Substitutions in a nanobody designed against a DUF6848 domain-containing protein

Target, a DUF6848 domain-containing protein: MSEVKTQAAKETNKEGLAESYKAKYGKVYRVVVTLEPDDSTSIQNEYFFKKPPVASYDRYIKTTAQSASKALKTFVLDNVVEEQYSKLSDDLEEYPALAISLGEKLLAMLGLSKDVNLRQL

Starting nanobody, numbered sequentially along its chain: QVQLVESGGGLVRTGGSLRLSCAASGSISGMLLFKWYRQAPGLQREWIATILNNRLKGYASSVEGRFTGSRENEETVYLYLNNLEPEDTAVYYCEVFIIRSLKEYWGQGTQVTVSS

The two are predicted to dock like this:
Amino acid sequence: MSEVKTQAAKETNKEGLAESYKAKYGKVYRVVVTLEPDDSTSIQNEYFFKKPPVASYDRYIKTTAQSASKALKTFVLDNVVEEQYSKLSDDLEEYPALAISLGEKLLAMLGLSKDVNLRQL
Amino acid sequence: QVQLVESGGGLVRTGGSLRLSCAASGSISGMLLFKWYRQAPGLQREWIATILNNRLKGYASSVEGRFTGSRENEETVYLYLNNLEPEDTAVYYCEVFIIRSLKEYWGQGTQVTVSS
Repeated sequence: MSEVKTQAAKETNKEGLAESYKAKYGKVYRVVVTLEPDDSTSIQNEYFFKKPPVASYDRYIKTTAQSASKALKTFVLDNVVEEQYSKLSDDLEEYPALAISLGEKLLAMLGLSKDVNLRQL
Repeated sequence: QVQLVESGGGLVRTGGSLRLSCAASGSISGMLLFKWYRQAPGLQREWIATILNNRLKGYASSVEGRFTGSRENEETVYLYLNNLEPEDTAVYYCEVFIIRSLKEYWGQGTQVTVSS
């Protein structure tokens, strides 16, 4: 009884979180970013994104008419899993370049989805 | 360090078609976002299209359905102008925005003239 409880608790920390996101959102994209708060410190942050709906892409493109960088920030915030919205919002204020890193990677994952469309390569 | 060259402008009759191209060259790193603008004499410059790739692109309502953008490769986009009207007469400009550096570059423009 205690042995099973201990093992279940240990596996729930990370695997259960990813499973719960998949259950709630369906297809989920995991992005890991390295942040450098100062010259000697390197931190890795992990974000999970929903599959952006068609409307989210349309909004991104239309917003670029005014500002490409603002469009990118809005795009990443609109598509991060709900549980991480506050975290990402705070991180974007502390690390403004994070919107560039996450946005570029998230948009590149659409290209990867097209590449996975066929079994060739 | 990035140069843009637009081409493909010219004189066409109402209802005609043109293909504009924009080629970026130089030291480029990261993702490029291409935009098309136009400016008629005495008017302000008007955004007409944004092209990130062939899946992510959009148009101003004034040209939607008549103009189509496409991305040929990492450095080159086209704008197909169909069913041209005299009010489409303008200098057409390409702009590239380098997402990684937040830098934007503009081409010299290419003239499109639509005669009745």

Every structure and binding effect described here is a computational prediction, not a measurement.

The starting nanobody is the current lead, and the first mutant combines M31Y and F97M. Met31 in CDR1 rests against the target's Leu107 and Ala108, and Phe97 in CDR3 against its Ala68. The pair is predicted to weaken binding. The mutant cannot be placed reliably on the target, and either substitution could be responsible.

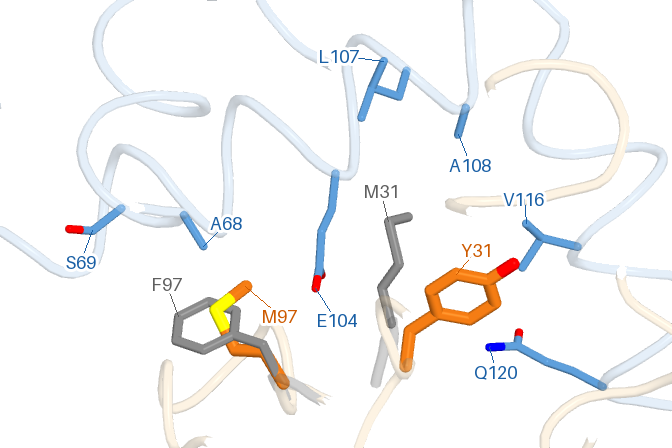
M31Y and F97M near target Ala68, Leu107 and Ala108, with old side chains gray, new ones orange and target residues blue. These views use one predicted model apiece and draw its polar contacts as dashes; some don't hold up in repeat predictions, and the text doesn't count them.

M31Q replaces the same hydrophobic methionine with a polar amide. Against the current lead, it likely ties on predicted binding. Gln31 only grazes the target's Glu104, so the packing against Leu107 and Ala108 seems dispensable.

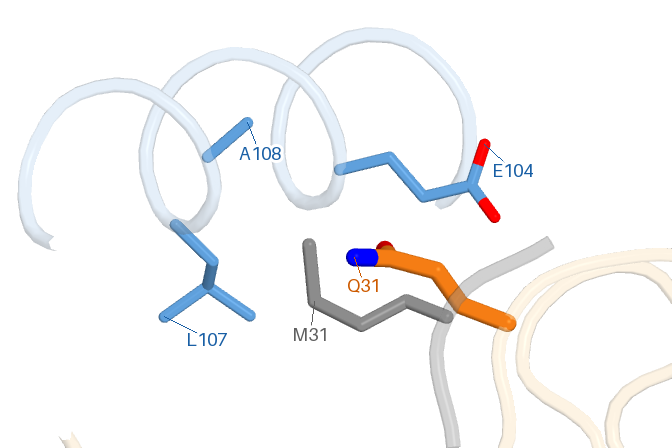
M31Q with target Glu104, Leu107 and Ala108.

Next come R55H and F97K. Arg55 in CDR2 brushes the target's Leu110, while Phe97 covers Ala68. If both are applied, binding is expected to go down. No dependable pose emerges. Putting a charge against alanine's methyl group is a plausible cost, though R55H may also contribute.

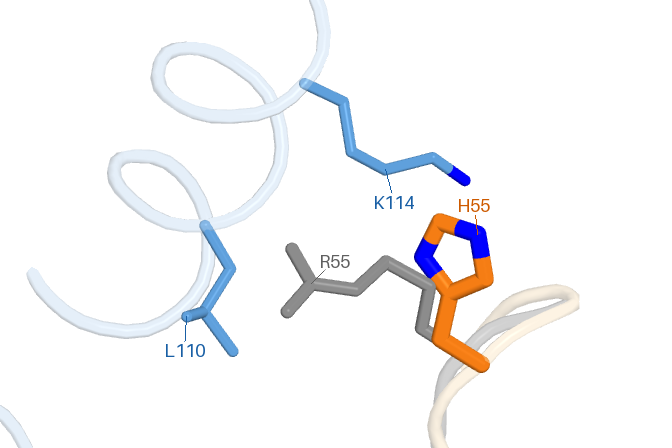
R55H, overlaid on the lead's pose, with target Leu110 and Lys114.

F97R changes only the ring that sits on the target's Ala68. Predicted binding deteriorates, and the pose is again uncertain. This isolates position 97, which seems to need a nonpolar ring that flexible, charged arginine cannot imitate.

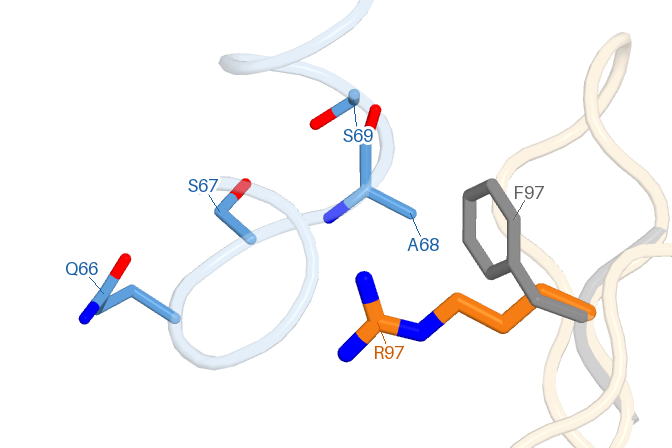
F97R, overlaid on the lead's pose, with target Gln66 through Ser69.

L33W and K35S alter CDR1 residues that meet the target's Thr64: Leu33 packs against it, and Lys35 hydrogen-bonds to its backbone. The computed consequence for complex formation is a loss, with no reliable pose. Tryptophan may crowd the helix, or serine may be too short to keep the bond; the pair cannot separate these explanations.

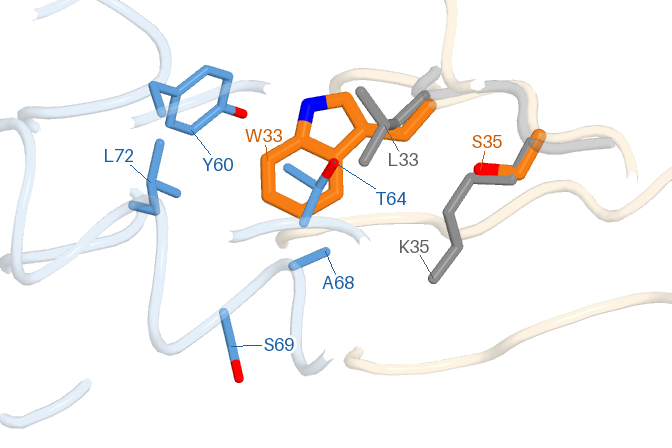
L33W and K35S, overlaid on the lead's pose, with target Tyr60, Thr64 and Ala68.

M31Y now appears alone, replacing the methionine beside the target's Leu107 and Ala108. It has no clear effect on predicted binding. Tyr31 lies against Leu112 of the target, while the binder's Asn53 and Glu74 pick up Leu112 and Lys114, respectively, without net benefit. This points to F97M as the likelier cause of the first mutant's loss.

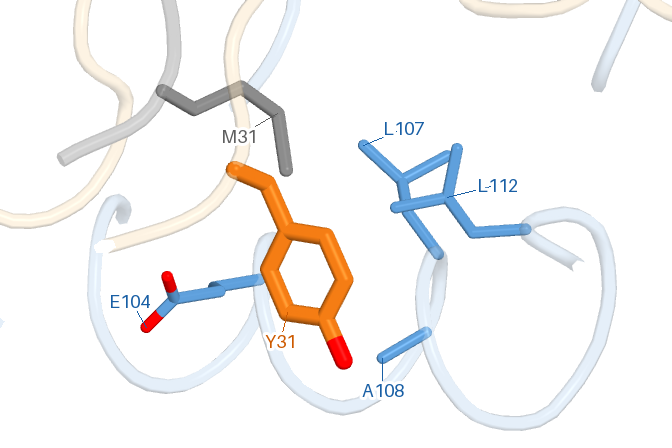
M31Y with target Leu107, Ala108 and Leu112.

T50Y enlarges a CDR2 threonine that nestles against the target's Ile61 and Thr64 and hydrogen-bonds to the latter. The mutant likely loses to the current lead on predicted binding. Its placement is unresolved, but a tyrosine ring probably needs more room than this site offers.

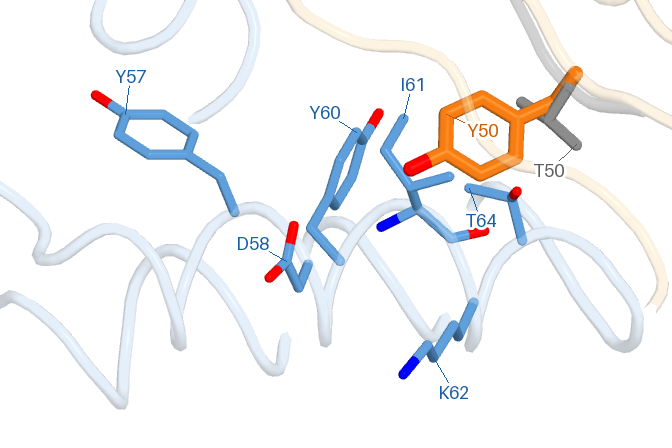
T50Y, overlaid on the lead's pose, with target Tyr60, Ile61 and Thr64.

T50R puts a long, charged side chain at that same contact with Ile61 and Thr64. With it, binding is expected to fall, and no trustworthy pose is found. Arginine can donate hydrogen bonds, but presumably not at threonine's short reach.

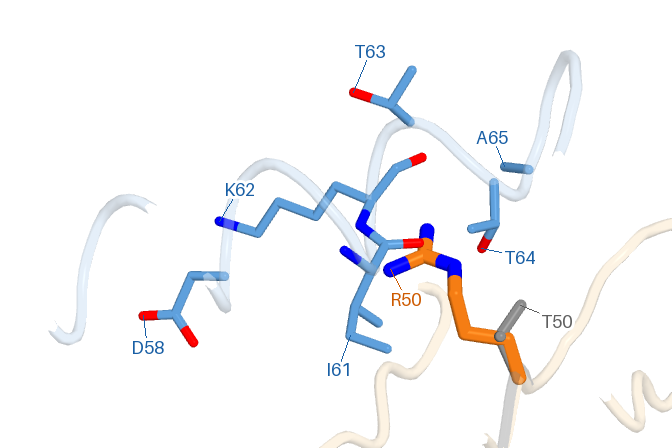
T50R, overlaid on the lead's pose, with target Ile61, Thr64 and Ala65.

L56Q changes a CDR2 leucine that lies among the target's Tyr57, Ile61 and Leu110. Modelled binding worsens, and the complex is poorly defined. Glutamine is similar in size, so the likely problem is its polar amide among hydrophobic neighbours.

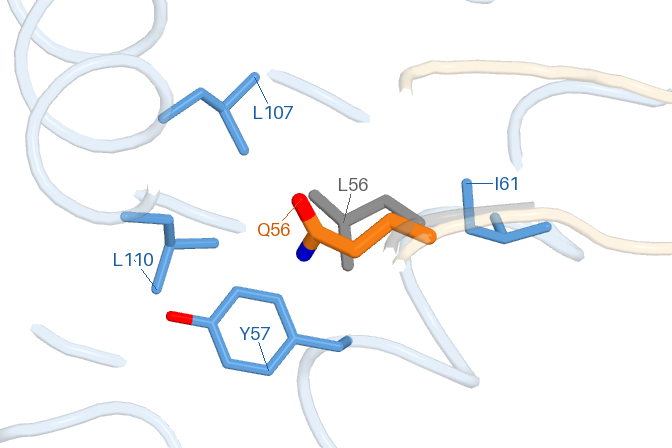
L56Q, overlaid on the lead's pose, with target Tyr57, Ile61 and Leu110.

G58T adds a side chain to a CDR2 glycine that just reaches the target's Ile61. The predicted result is a loss, without a settled pose. A faint contact need not mean spare room: glycine may be what lets the helix come so close.

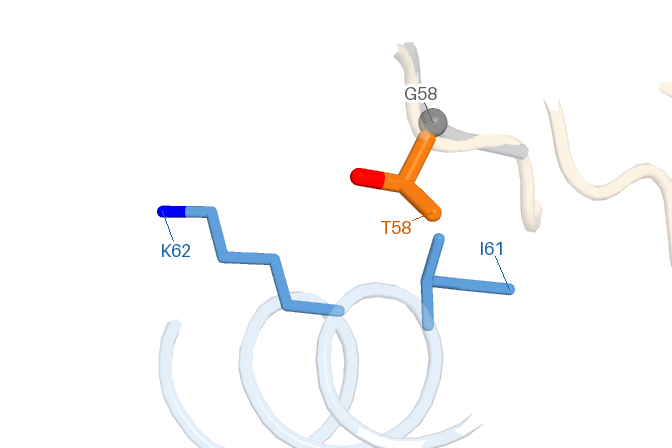
G58T, overlaid on the lead's pose, with target Ile61 and Lys62.

M31L offers a branched hydrophobe in place of the methionine touching the target's Leu107 and Ala108. Predicted binding is essentially unchanged. Leu31 meets Glu104, Ser113 and Lys114 instead, and its backbone hydrogen-bonds to Glu104. Position 31 appears tolerant, trading contacts without profit, and the lead keeps methionine.

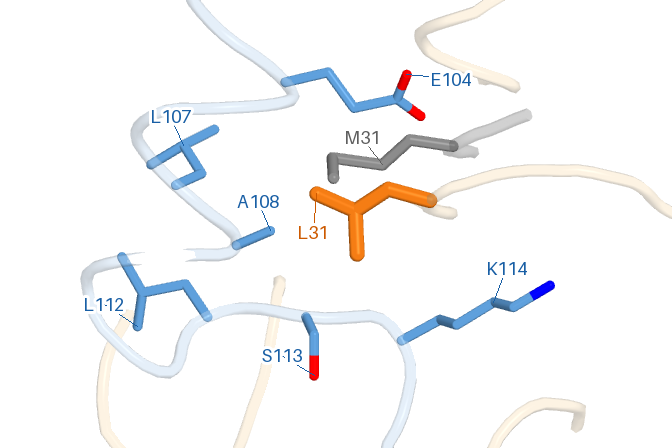
M31L with target Glu104, Ser113 and Lys114.

G58W installs the largest side chain where glycine skims the target's Ile61. In the prediction it loses to the current lead, with no convincing placement. As with threonine, lack of space or lost backbone flexibility could explain this.

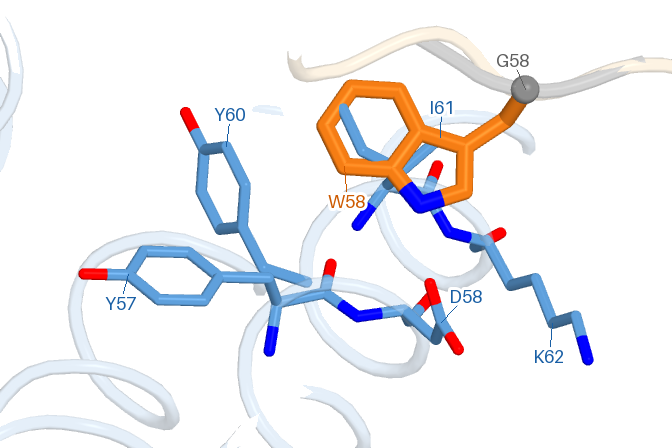
G58W, overlaid on the lead's pose, with target Tyr57, Ile61 and Lys62.

T50I keeps threonine's branching but removes the hydroxyl that can bond to the target's Thr64. If it is applied, predicted binding goes down and the pose becomes uncertain. Tyrosine, arginine and isoleucine are all larger than threonine and lack its short-range hydroxyl, so size, hydrogen bonding or both may matter.

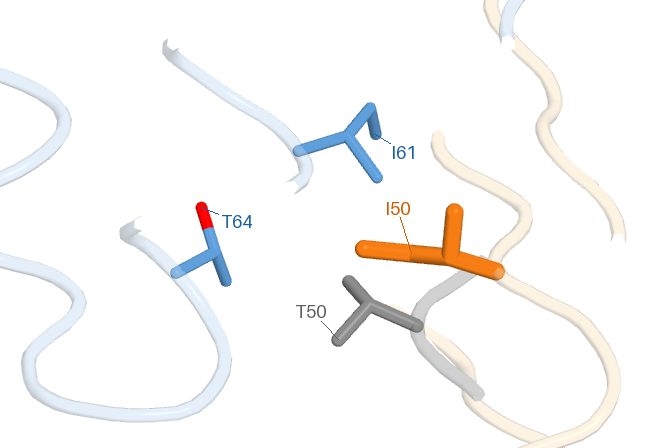
T50I with target Ile61 and Thr64.

R100S shortens a CDR3 arginine that forms a salt bridge with the target's Glu104. Predicted binding improves, and this mutant becomes the current lead. Ser100 makes only glancing contact with the target's Ile100 and Glu104, which does not explain the gain. An exposed salt bridge can be worth little, and removing its bulk may let CDR3 settle better.

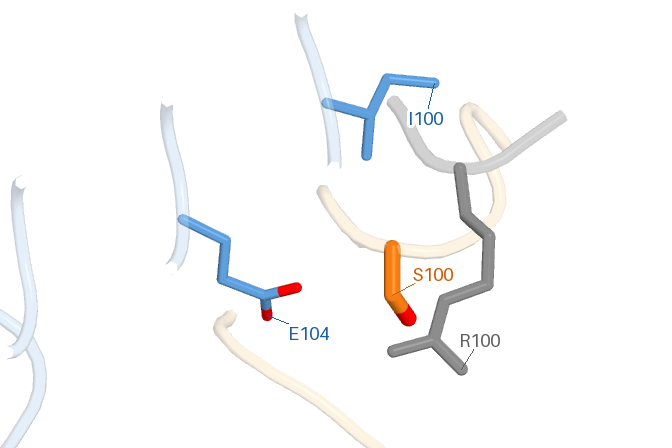
R100S with target Ile100 and Glu104.

L52Y and G58L enlarge CDR2 at Leu52, which leans on the target's Leu107, and at Gly58, beside its Ile61. The computed consequence is a large loss, with no credible pose. Leucine at 58 fits the pattern of poorly tolerated side chains there, but the share due to L52Y is unknown.

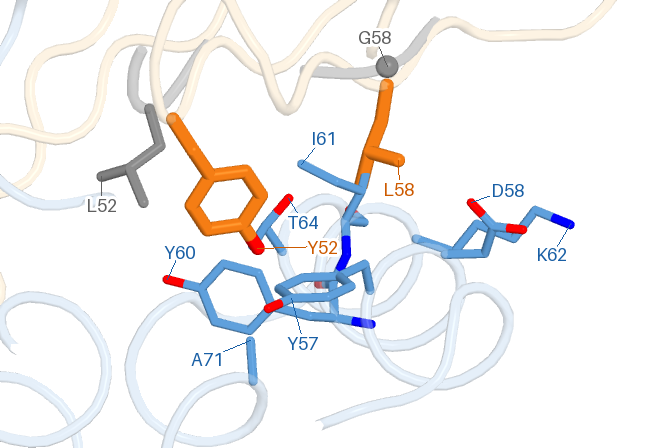
L52Y and G58L, overlaid on the lead's pose, with target Tyr57, Ile61 and Thr64.

M31K comes with K35Y. In the current lead, Met31 touches the target's Glu104 and bonds to it through the backbone, while Lys35 lies along Thr64 and bonds to its backbone. The pair is predicted to weaken binding greatly, leaving the pose unresolved. Given the tolerance at 31, losing Lys35 is the stronger suspect, though neither substitution is tested alone.

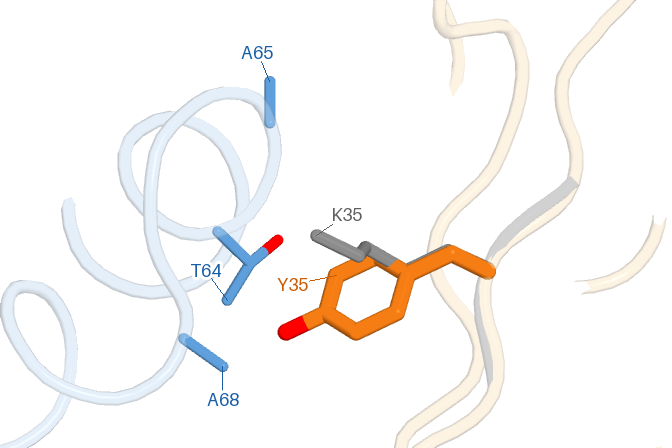
K35Y, overlaid on the lead's pose, with target Thr64, Ala65 and Ala68.

N53S and L102R change separate loops. Asn53 in CDR2 grazes the target's Leu112, and Leu102 in CDR3 rests on its Ser69 and Ile100. This mutant wins by a wide margin on predicted binding and becomes the current lead. Ser53 hydrogen-bonds to the backbone of Leu112, and Arg102 keeps the Ile100 contact. The binder's Leu33 also gains Ala68, and its Leu56 gains Leu112. The shorter serine may draw CDR2 closer to the target's loop, but the credit belongs to the pair.

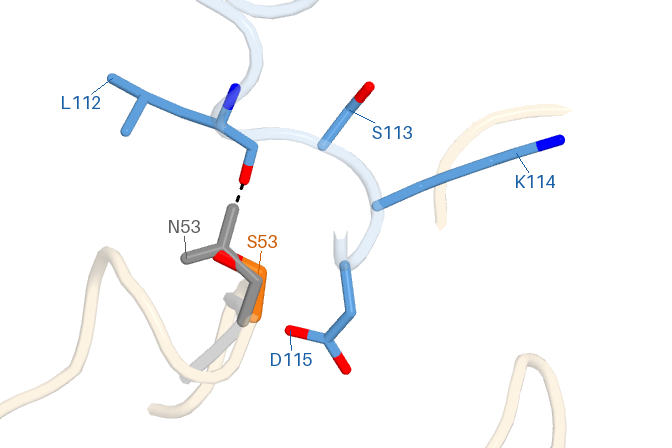
N53S with target Leu112 through Asp115.

I99F puts a ring in place of a CDR3 isoleucine that now lies against the target's Glu104. With it, binding is expected to rise, and the mutant takes over as the current lead. Phe99 spans the target's Leu72, Ile100, Glu104 and Leu107, apparently filling a largely hydrophobic hollow that isoleucine cannot. The binder's Phe97 also reaches Ile100, Arg102 reaches Ala97, and framework Tyr37 hydrogen-bonds to the backbone of Ala65.

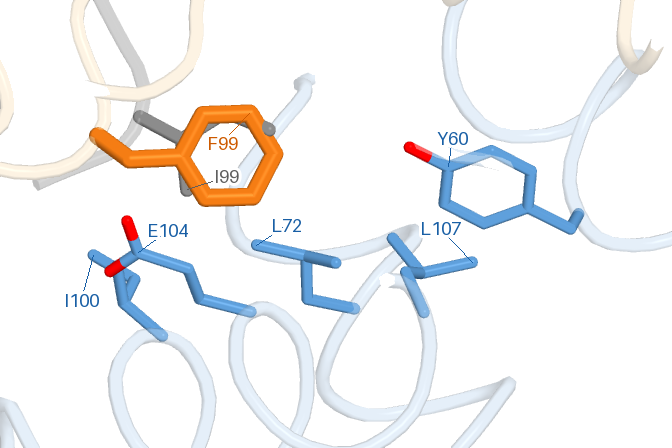
I99F with target Leu72, Ile100, Glu104 and Leu107.

F97Y adds a hydroxyl to the ring now touching the target's Ala68 and Ile100. Predicted binding deteriorates, so the lead keeps phenylalanine. Tyr97 retains Ala68 but loses Ile100, and the binder's Leu33, Phe99 and Arg102 lose Thr64, Leu107 and Ala97, respectively. The hydroxyl probably fits this snug, nonpolar site poorly and displaces its neighbours.

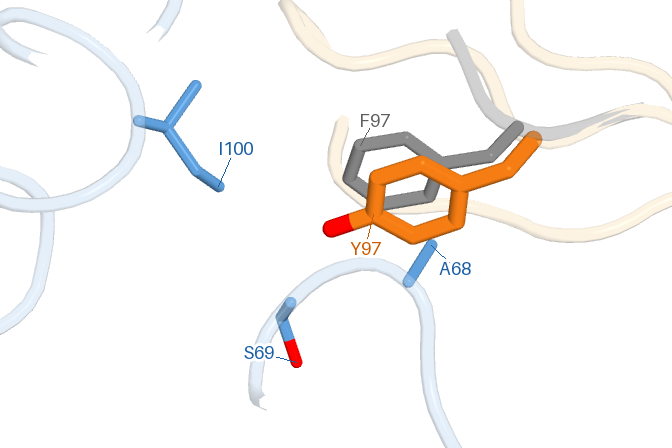
F97Y with target Ala68, Ser69 and Ile100.

The best design carries N53S, I99F, R100S and L102R. It is predicted to bind far better than the starting nanobody, and its interface is modelled with confidence.

Final nanobody: QVQLVESGGGLVRTGGSLRLSCAASGSISGMLLFKWYRQAPGLQREWIATILSNRLKGYASSVEGRFTGSRENEETVYLYLNNLEPEDTAVYYCEVFIFSSRKEYWGQGTQVTVSS

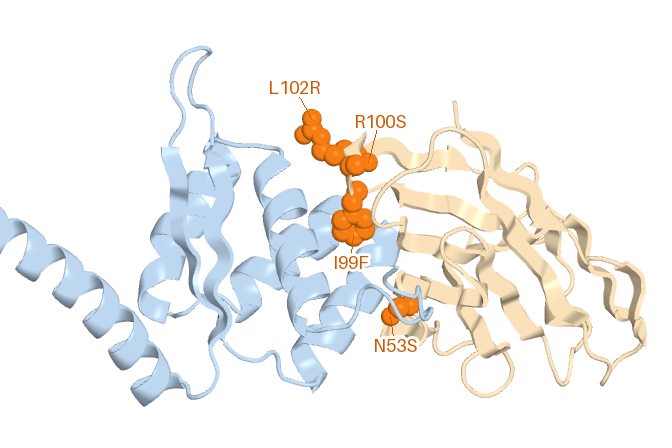
The final complex, with the target pale blue, the binder pale orange and side chains that differ from the start as orange spheres.

For this target, the predictions favor nonpolar side chains on its helices: phenylalanine at binder positions 97 and 99, covering the target's Ala68, Leu72, Ile100 and Leu107, and leucine at 56 against Tyr57, Tyr60, Ile61 and Leu112. Near the target's Ile61 and Thr64, they favor a close fit, with threonine at 50 and glycine at 58. Leu33, Lys35 and Leu52 of the binder are worth keeping, although each is changed only in a pair.

Serine at 53, bonding to the target's loop backbone, is favored together with arginine at 102. At 100, serine is preferred to arginine despite the lost salt bridge, and 31 accepts several side chains without gain. The predictions argue against added bulk at 50 and 58, a polar residue at 56, and charge or even an extra hydroxyl at 97.